# Varying a minibinder against the TAF14b YEATS domain

The target is the YEATS domain of transcription initiation factor TFIID subunit 14b (TAF14b) from Arabidopsis thaliana.

Target sequence: KLKDIEISVPIVYGNVAFWLGKKASEYQSHKWAVYVRGATNEDISVVVKKVVFQLHSSFNSPTRVIEEPPFEVSESGWGEFEIAMTLHFHSDVCDKPLSLYHHLKLYPEDESGPLTMKKPVVVESYDEIVFPDPSESFLARVQNH

Starting binder: GEYYVLIIPEKFSEYTDELVEVAKKKYPGYEIRSVSVSSEEELNELERKKIITWVLKSSVVIDGKEMTVYGTILNKNQ

Here is the predicted structure of the unmutated complex.
């Protein structure tokens, strides 16, 4: 491990949602994607081995394991619910996974504008993941990417 | 379960209860604990003791004041 060195990984996680308009039905009013990404779209797979998305139990195979970028899940539905995203890191980075939680947003709230097909709903959170005293292999991988 | 240890700079310690409530809403899968630190040097010392492997750095706004706080995960002791 390299003393007094930190690797900071800024991330954004959340969802985008589109109303289906004329194609909307009682059970599929929206199309959406939930994701974790680098805050400036950098490739976080240098740090993150996989992301496990836990969807609502009503979905087929609600535990979704995404092992390479883009770390996202796309679905259709009508309901808003909590999604857990568990980031698993490479072994030379960290043994402890990080669980992030996002409440899926399909319907604008507290906005005065109308819902339209051309204006997606986007709700995101920003955090920085900081790794102190990184291993030499981890640091080298970040520097070469 | 796991503990989410919320690390609060001492200058924001008067907001501890509010910061803990924000963390409880943001990380419902963790049990929240808080600790106050007086400097970045004290935070760095905690990181080096191998009880903290990653640190999540976040900004929180309470009463119009932006506060940078930190957090990490520990497994509950049996």
């Amino acid at each position: 491990k390299l003393k007094d060195i930190e690797i900071s990984v800024p991330i954004v996680y959340g969802n985008v949602a589109f109303w289906l308009g004329k194609k909307a039905s009682e059970y599929q009013s929206h199309k959406w994607a939930v994701y974790v990404r680098g805050a400036t779209n950098e490739d976080i797979s240098v740090v993150v081995k996989k992301v496990v998305f836990q969807l609502h139990s009503s979905f087929n195979s609600p535990t979704r394991v995404i092992e390479e970028p883009p770390f996202e899940v796309s679905e259709s539905g009508w309901g808003e619910f909590e999604i857990a995203m568990t980031l698993h890191f490479h072994s030379d980075v960290c043994d402890k996974p990080l669980s992030l939680y996002h409440h899926l947003k399909l319907y604008p709230e507290d906005e005065s504008g109308p819902l339209t097909m051309k204006k997606p709903v986007v709700v995101e959170s920003y955090d920085e993941i900081v790794f102190p005293d990184p291993s030499e292999s981890f640091l080298a991988r970040v520097q070469n990417h | 379960g796991e503990y989410y240890v919320l690390i609060i700079p001492e200058k924001f310690s008067e907001y501890t209860d509010e910061l803990v409530e924000v963390a409880k809403k943001k990380y419902p899968g963790y049990e929240i604990r808080s600790v106050s630190v007086s400097s970045e040097e004290e935070l760095n010392e905690l990181e080096r003791k191998k009880i903290i492997t990653w640190v999540l750095k976040s900004s929180v706004v309470i009463d119009g004041k932006e506060m940078t706080v930190y957090g990490t995960i520990l497994n509950k002791n049996q």

All structures and binding outcomes described here were computed, and none was measured experimentally.

## 1. Y30V and L56K

Binder loop residue Tyr30 hydrogen-bonded to the backbone of target Ser99, while Leu56, on the binder's third strand, rested against target Leu98, Asp127 and Ile129. Replacing both was predicted to be severely damaging. No reliable binding mode emerged, possibly because lysine brought a charge into a partly nonpolar site, though neither substitution was tested alone.

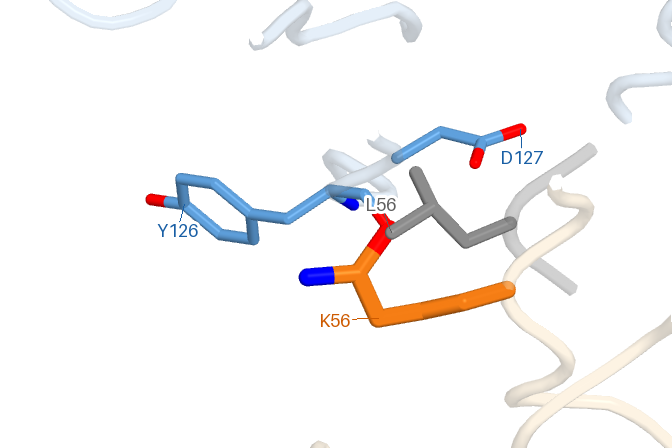
L56K near target Tyr126 and Asp127, with the old binder overlaid on the new pose (old side chain gray, new one orange, target residues blue). These views use one predicted model apiece and draw its polar contacts as dashes; the discussion ignores those that don't recur across predictions.

## 2. N75Q

Asn75, on the binder's fourth strand, only grazed target Lys96. Predicted affinity decreased with glutamine. The longer amide made no firmer contact, and binder Trp54 lost touch with target Phe89, suggesting an indirect cost.

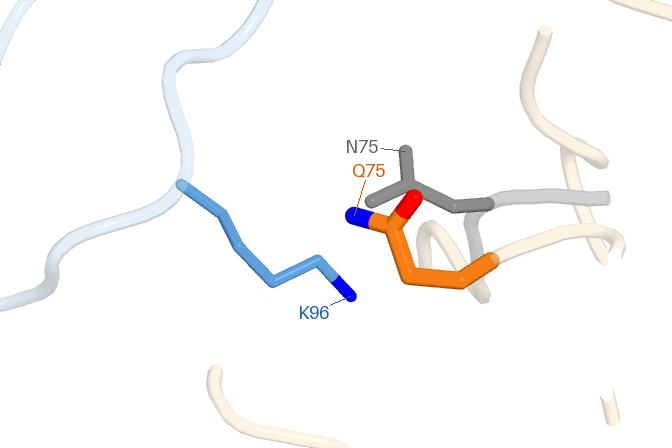
N75Q beside target Lys96.

## 3. V55W

Val55, on the binder's third strand, formed a main-chain hydrogen bond with target Val130. Tryptophan probably decreased predicted affinity. It kept that bond and added side-chain contact with the same valine, so the local contacts offered no clear explanation.

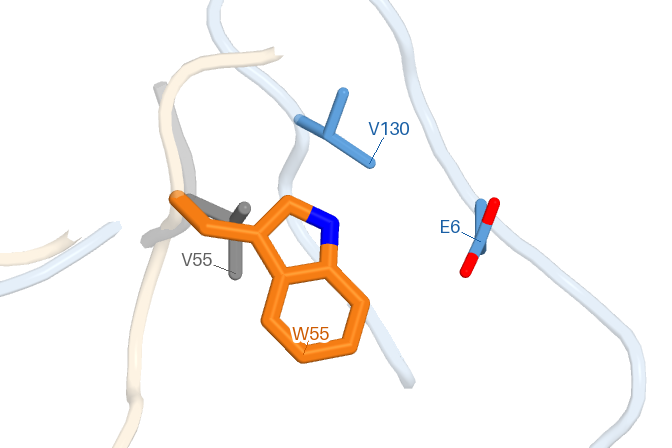
V55W with target Glu6 and Val130.

## 4. N75T

This mutant put threonine in place of binder Asn75, at the fringe of target Lys96. The substitution was predicted to be damaging. Thr75 hydrogen-bonded to that lysine, but binder Trp54 parted from target Phe89, and binder Leu56 from target Asp127. The lost packing may have outweighed the new bond.

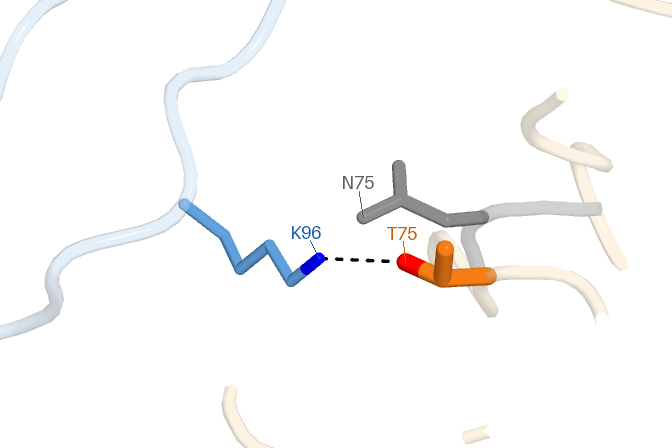
N75T beside target Lys96.

## 5. Y27S and K57N

Binder loop residue Tyr27 brushed target Ser99, Leu100, Tyr101 and Asp127, and binder Lys57, on the third strand, paired backbones with target Glu128. Predicted affinity decreased sharply, and the mutant could not be placed reliably. Asparagine's low preference for strands could have contributed, as could losing the aromatic ring.

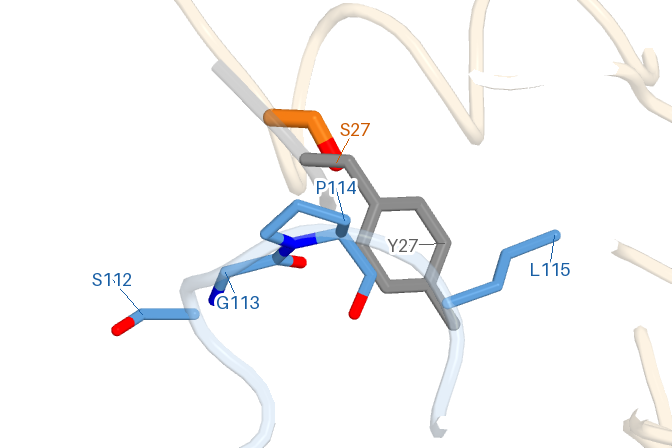
Y27S with target Ser112, Gly113, Pro114 and Leu115, the old binder overlaid on the new pose.

## 6. E47T and S58T

Glu47, on the binder's second helix, touched target Pro132 and sat near the like charge of target Glu6. Ser58, on its third strand, hydrogen-bonded to target Asp127. The pair of threonines was predicted to be damaging.

Both contacts survived and the charge conflict disappeared. However, binder Trp54 lost its hydrogen bond to the backbone of target Lys96 and its contact with target Phe89, which may have been the greater cost.

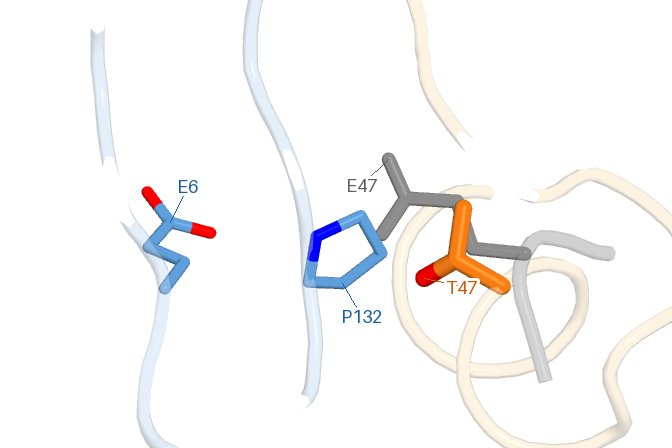
E47T with target Glu6 and Pro132.

## 7. L56K and S58R

Binder Leu56 and Ser58 both met target Asp127, with the leucine also reaching target Leu98 and Ile129. Making both positive caused a large decrease in predicted affinity, leaving no dependable pose. Despite the nearby aspartate, two long cationic side chains on one face of the strand may have crowded the site.

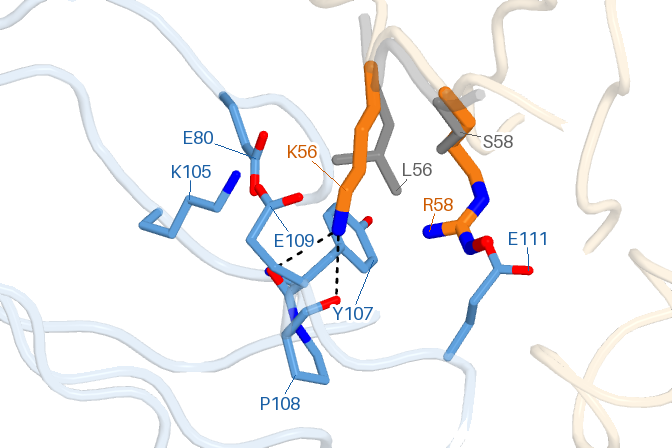
L56K and S58R with target Glu80, Lys105, Tyr107, Pro108, Glu109 and Glu111, the old binder overlaid on the new pose.

## 8. Y30N and R48Y

Binder Tyr30 lay against target Ser99, while Arg48, on the binder's second helix, skimmed target Asp4. This mutant was predicted to be highly damaging, and its placement was uncertain. Both mutants lacking Tyr30 fared badly, hinting that the ring mattered, but each carried a second substitution.

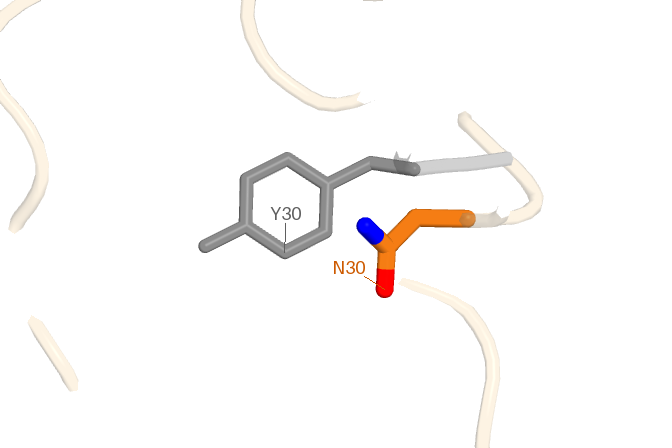
Y30N, with the old binder overlaid on the new pose and no target residue near enough to draw.

## 9. P28Y and S58H

Binder loop residue Pro28 leaned on target Tyr101, and binder Ser58 hydrogen-bonded to target Asp127. Predicted affinity probably decreased. Tyr28 bonded to the backbone of target His103 in place of the proline's contact, and His58 scarcely reached the aspartate. The smaller originals may have fitted more closely.

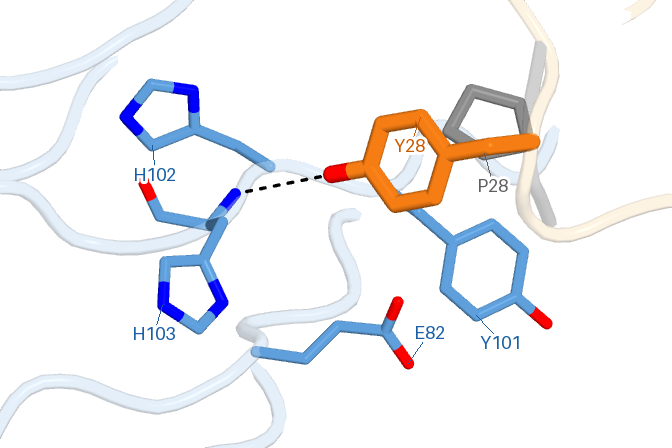
P28Y with target Glu82, Tyr101, His102 and His103, the old binder overlaid on the new pose.

## 10. K57Y

Binder Lys57 lay along target Glu128 and shared a backbone hydrogen bond with it. Tyrosine here was predicted to be damaging. The bond remained and the ring settled on target Val130, but binder Trp54 lost its target Phe89 contact and its bond to target Lys96. Removing a positive charge beside glutamate may also have hurt.

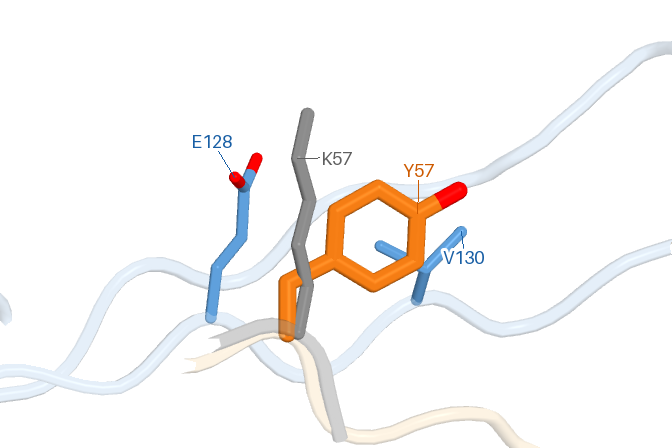
K57Y with target Glu128 and Val130.

## 11. E47T and T53N

Binder Glu47 touched target Pro132, and binder loop residue Thr53 sat loosely by target Cys94, Lys96, Phe131 and Pro132. A decrease in predicted affinity was likely, though uncertain. Thr47 kept the proline contact, and Asn53 engaged target Lys1 and Cys94. The possible cost lay nearby, where binder Trp54 again lost its bond to target Lys96 and binder Leu56 left target Leu98.

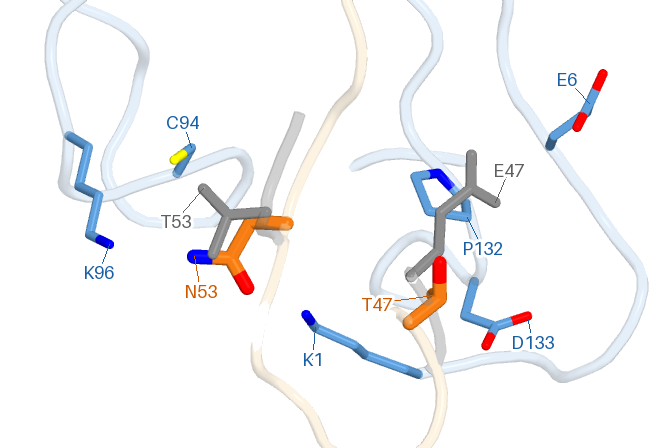
T53N and E47T with target Lys1, Glu6, Cys94, Lys96, Pro132 and Asp133.

## 12. Y27Q

Binder Tyr27 made only glancing contact with target Ser99, Leu100, Tyr101 and Asp127. With glutamine, predicted affinity increased, and this mutant replaced the starting binder as the current lead.

Gln27 hydrogen-bonded to the backbone of target Ser99, a role that binder Tyr30 gave up. A flexible amide with a definite partner apparently served better than a loosely placed tyrosine.

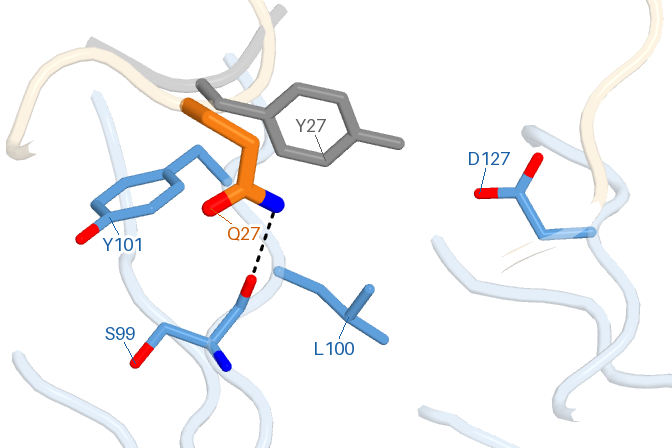
Y27Q with target Ser99, Leu100, Tyr101 and Asp127.

## 13. P28V

In the current lead, Pro28 still rested on target Tyr101. Valine was predicted to be damaging. It kept that contact and added a hydrogen bond through its own backbone, but binder Gln27 lost its bond to target Ser99. Proline's rigidity may have held the loop in a useful shape, which would also fit the mutant containing P28Y.

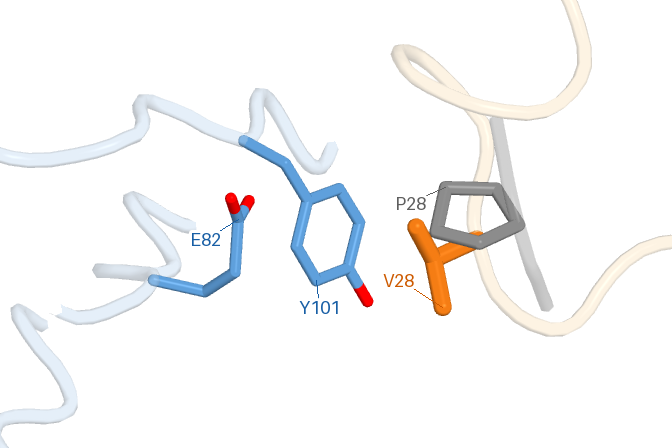
P28V with target Glu82 and Tyr101.

## 14. R48K and L56N

Binder Arg48 now formed salt bridges with target Asp4, Glu6 and Asp133, while binder Leu56 contacted target Leu98 and Asp127. Predicted affinity decreased steeply, with no trustworthy complex. Lysine preserved the charge, so suspicion fell on the lost leucine, although lysine cannot reproduce all of arginine's hydrogen bonds.

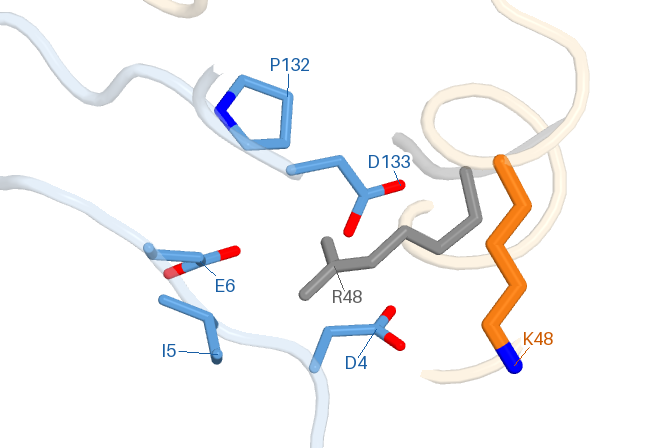
R48K with target Asp4, Ile5, Glu6, Pro132 and Asp133.

## 15. L56N and S58N

Asparagines replaced binder Leu56, which touched target Leu98 and Asp127, and binder Ser58, which bonded to that aspartate. The combination was predicted to be strongly damaging.

Both new residues contacted target Asp127, and Asn56 bonded to the backbone of target Glu128. Yet the target Leu98 contact vanished, along with the salt bridge from binder Lys26 to target Asp127. Polar contacts seemed a poor substitute for leucine's nonpolar bulk.

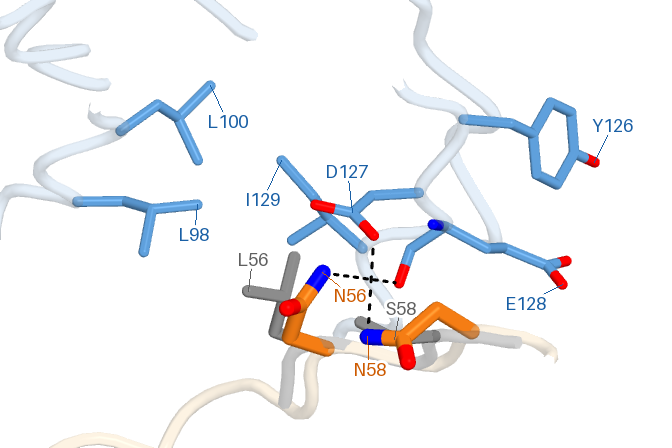
L56N and S58N with target Leu98, Leu100 and Tyr126 through Ile129.

## 16. N44Y and E47V

On the binder's second helix, Asn44 lightly touched target Glu6, and Glu47 placed a like charge near it. The substitutions were predicted to be tolerated, with essentially no change, and were not carried forward. Tyr44 lay against target Glu6 and Pro132, while Val47 hardly reached that proline. These helix positions may contribute little, or the effects may have cancelled.

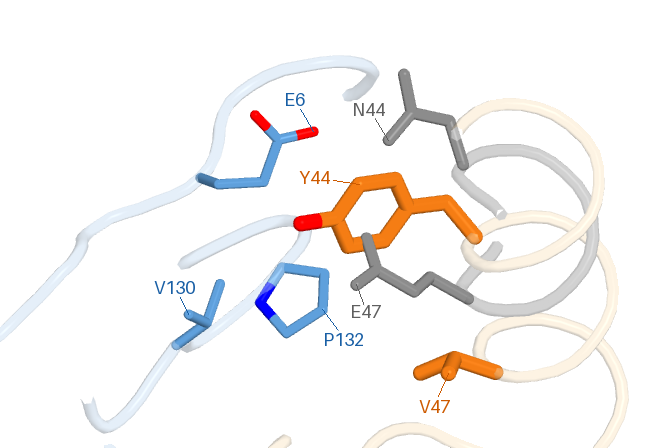
N44Y and E47V with target Glu6, Val130 and Pro132.

## 17. Q27Y and R48Y

Binder Gln27 bonded to target Ser99, and binder Arg48 bridged target Asp4, Glu6 and Asp133. Predicted affinity decreased when both became tyrosine. Tyr27 returned to its loose contacts, while Tyr48 hydrogen-bonded to both aspartates without supplying a countercharge. Undoing Y27Q could explain the decrease by itself, so the cost of losing arginine remained unclear.

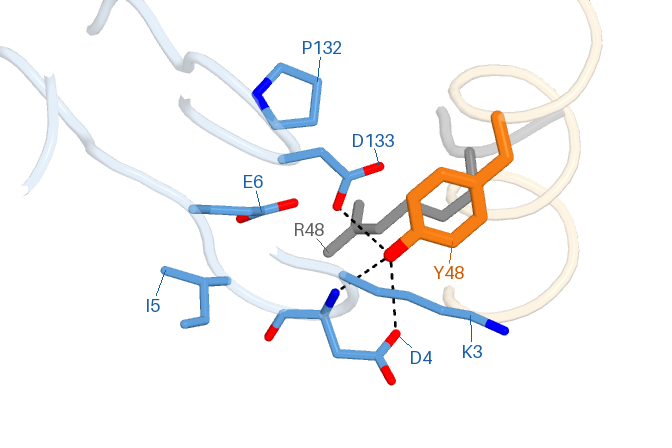
R48Y with target Lys3 through Glu6, Pro132 and Asp133.

## 18. V55L and I73Q

Binder Val55 paired backbones with target Val130, and Ile73, on the binder's fourth strand, leaned against target Lys96. Predicted affinity increased slightly, making this mutant the current lead.

Leu55 preserved the pairing. Gln73 bonded through its backbone to target Lys96 and also reached the backbone of target Ser99, which binder Gln27 released. Binder Tyr30 engaged target Tyr101. This rearranged network may have helped, but neither substitution could be credited alone.

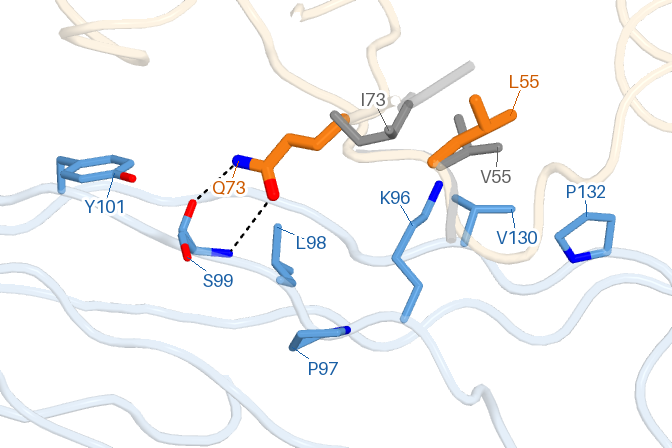
I73Q and V55L with target Lys96 through Ser99, Tyr101, Val130 and Pro132.

## 19. V5L and Q27F

Val5, on the binder's first strand, had no persistent target contact, and binder Gln27 now only brushed target Ser99 and Tyr101. The pair was predicted to be advantageous and was kept.

Phe27 settled against target Tyr101, while Leu5 still made no lasting contact. With binder Gln73 satisfying the target Ser99 backbone, position 27 may have been better used for aromatic packing. An effect of Leu5 on the binder's own fold could not be excluded.

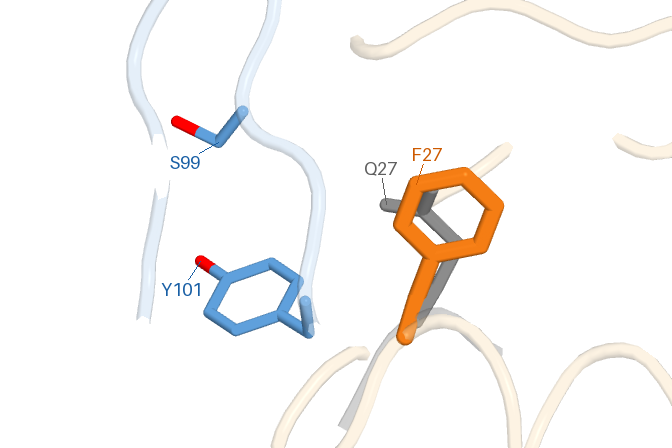
Q27F with target Ser99 and Tyr101.

## The resulting binder

Mutant 19 ranked best overall, with predicted affinity far above that of the starting binder and a confidently modelled interface. It differed from the start by V5L, Y27F, V55L and I73Q.

Final sequence: GEYYLLIIPEKFSEYTDELVEVAKKKFPGYEIRSVSVSSEEELNELERKKIITWLLKSSVVIDGKEMTVYGTQLNKNQ

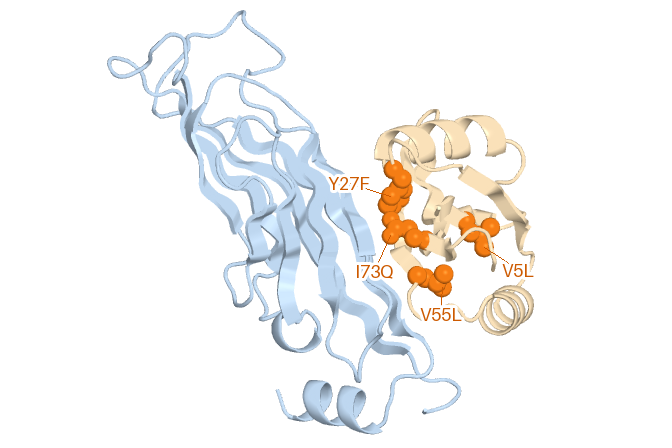
The final complex, with the target pale blue, the binder pale orange and side chains that differ from the start as orange spheres.

## What this target wants from a binder

The predictions favor a binder strand whose positions 55 and 57 pair backbones with target Val130 and Glu128. Valine or leucine suited binder position 55, and lysine at 57 added a salt bridge to that glutamate. Around target Asp127, the favored binder residues were a positive Lys26, a nonpolar Leu56 and a small, hydrogen-bonding Ser58.

Beside this strand, they favor a large aromatic, binder Trp54, lying against target Lys96, Pro97, Leu98 and Phe131 and bonding to the target backbone. Target Tyr101 was best met by the rings of binder Phe27, Pro28 and Tyr30. The backbone of target Ser99 had a hydrogen-bond partner in every lead, ultimately binder Gln73.

The predictions argue most strongly against lysine or asparagine at binder position 56 and against removing binder Tyr30, although those substitutions always came with another. They also disfavor valine at binder position 28, tyrosine at 57, and glutamine or threonine at 75. Extra hydrogen bonds often failed to increase predicted affinity when contacts around binder Trp54 and Leu56 loosened.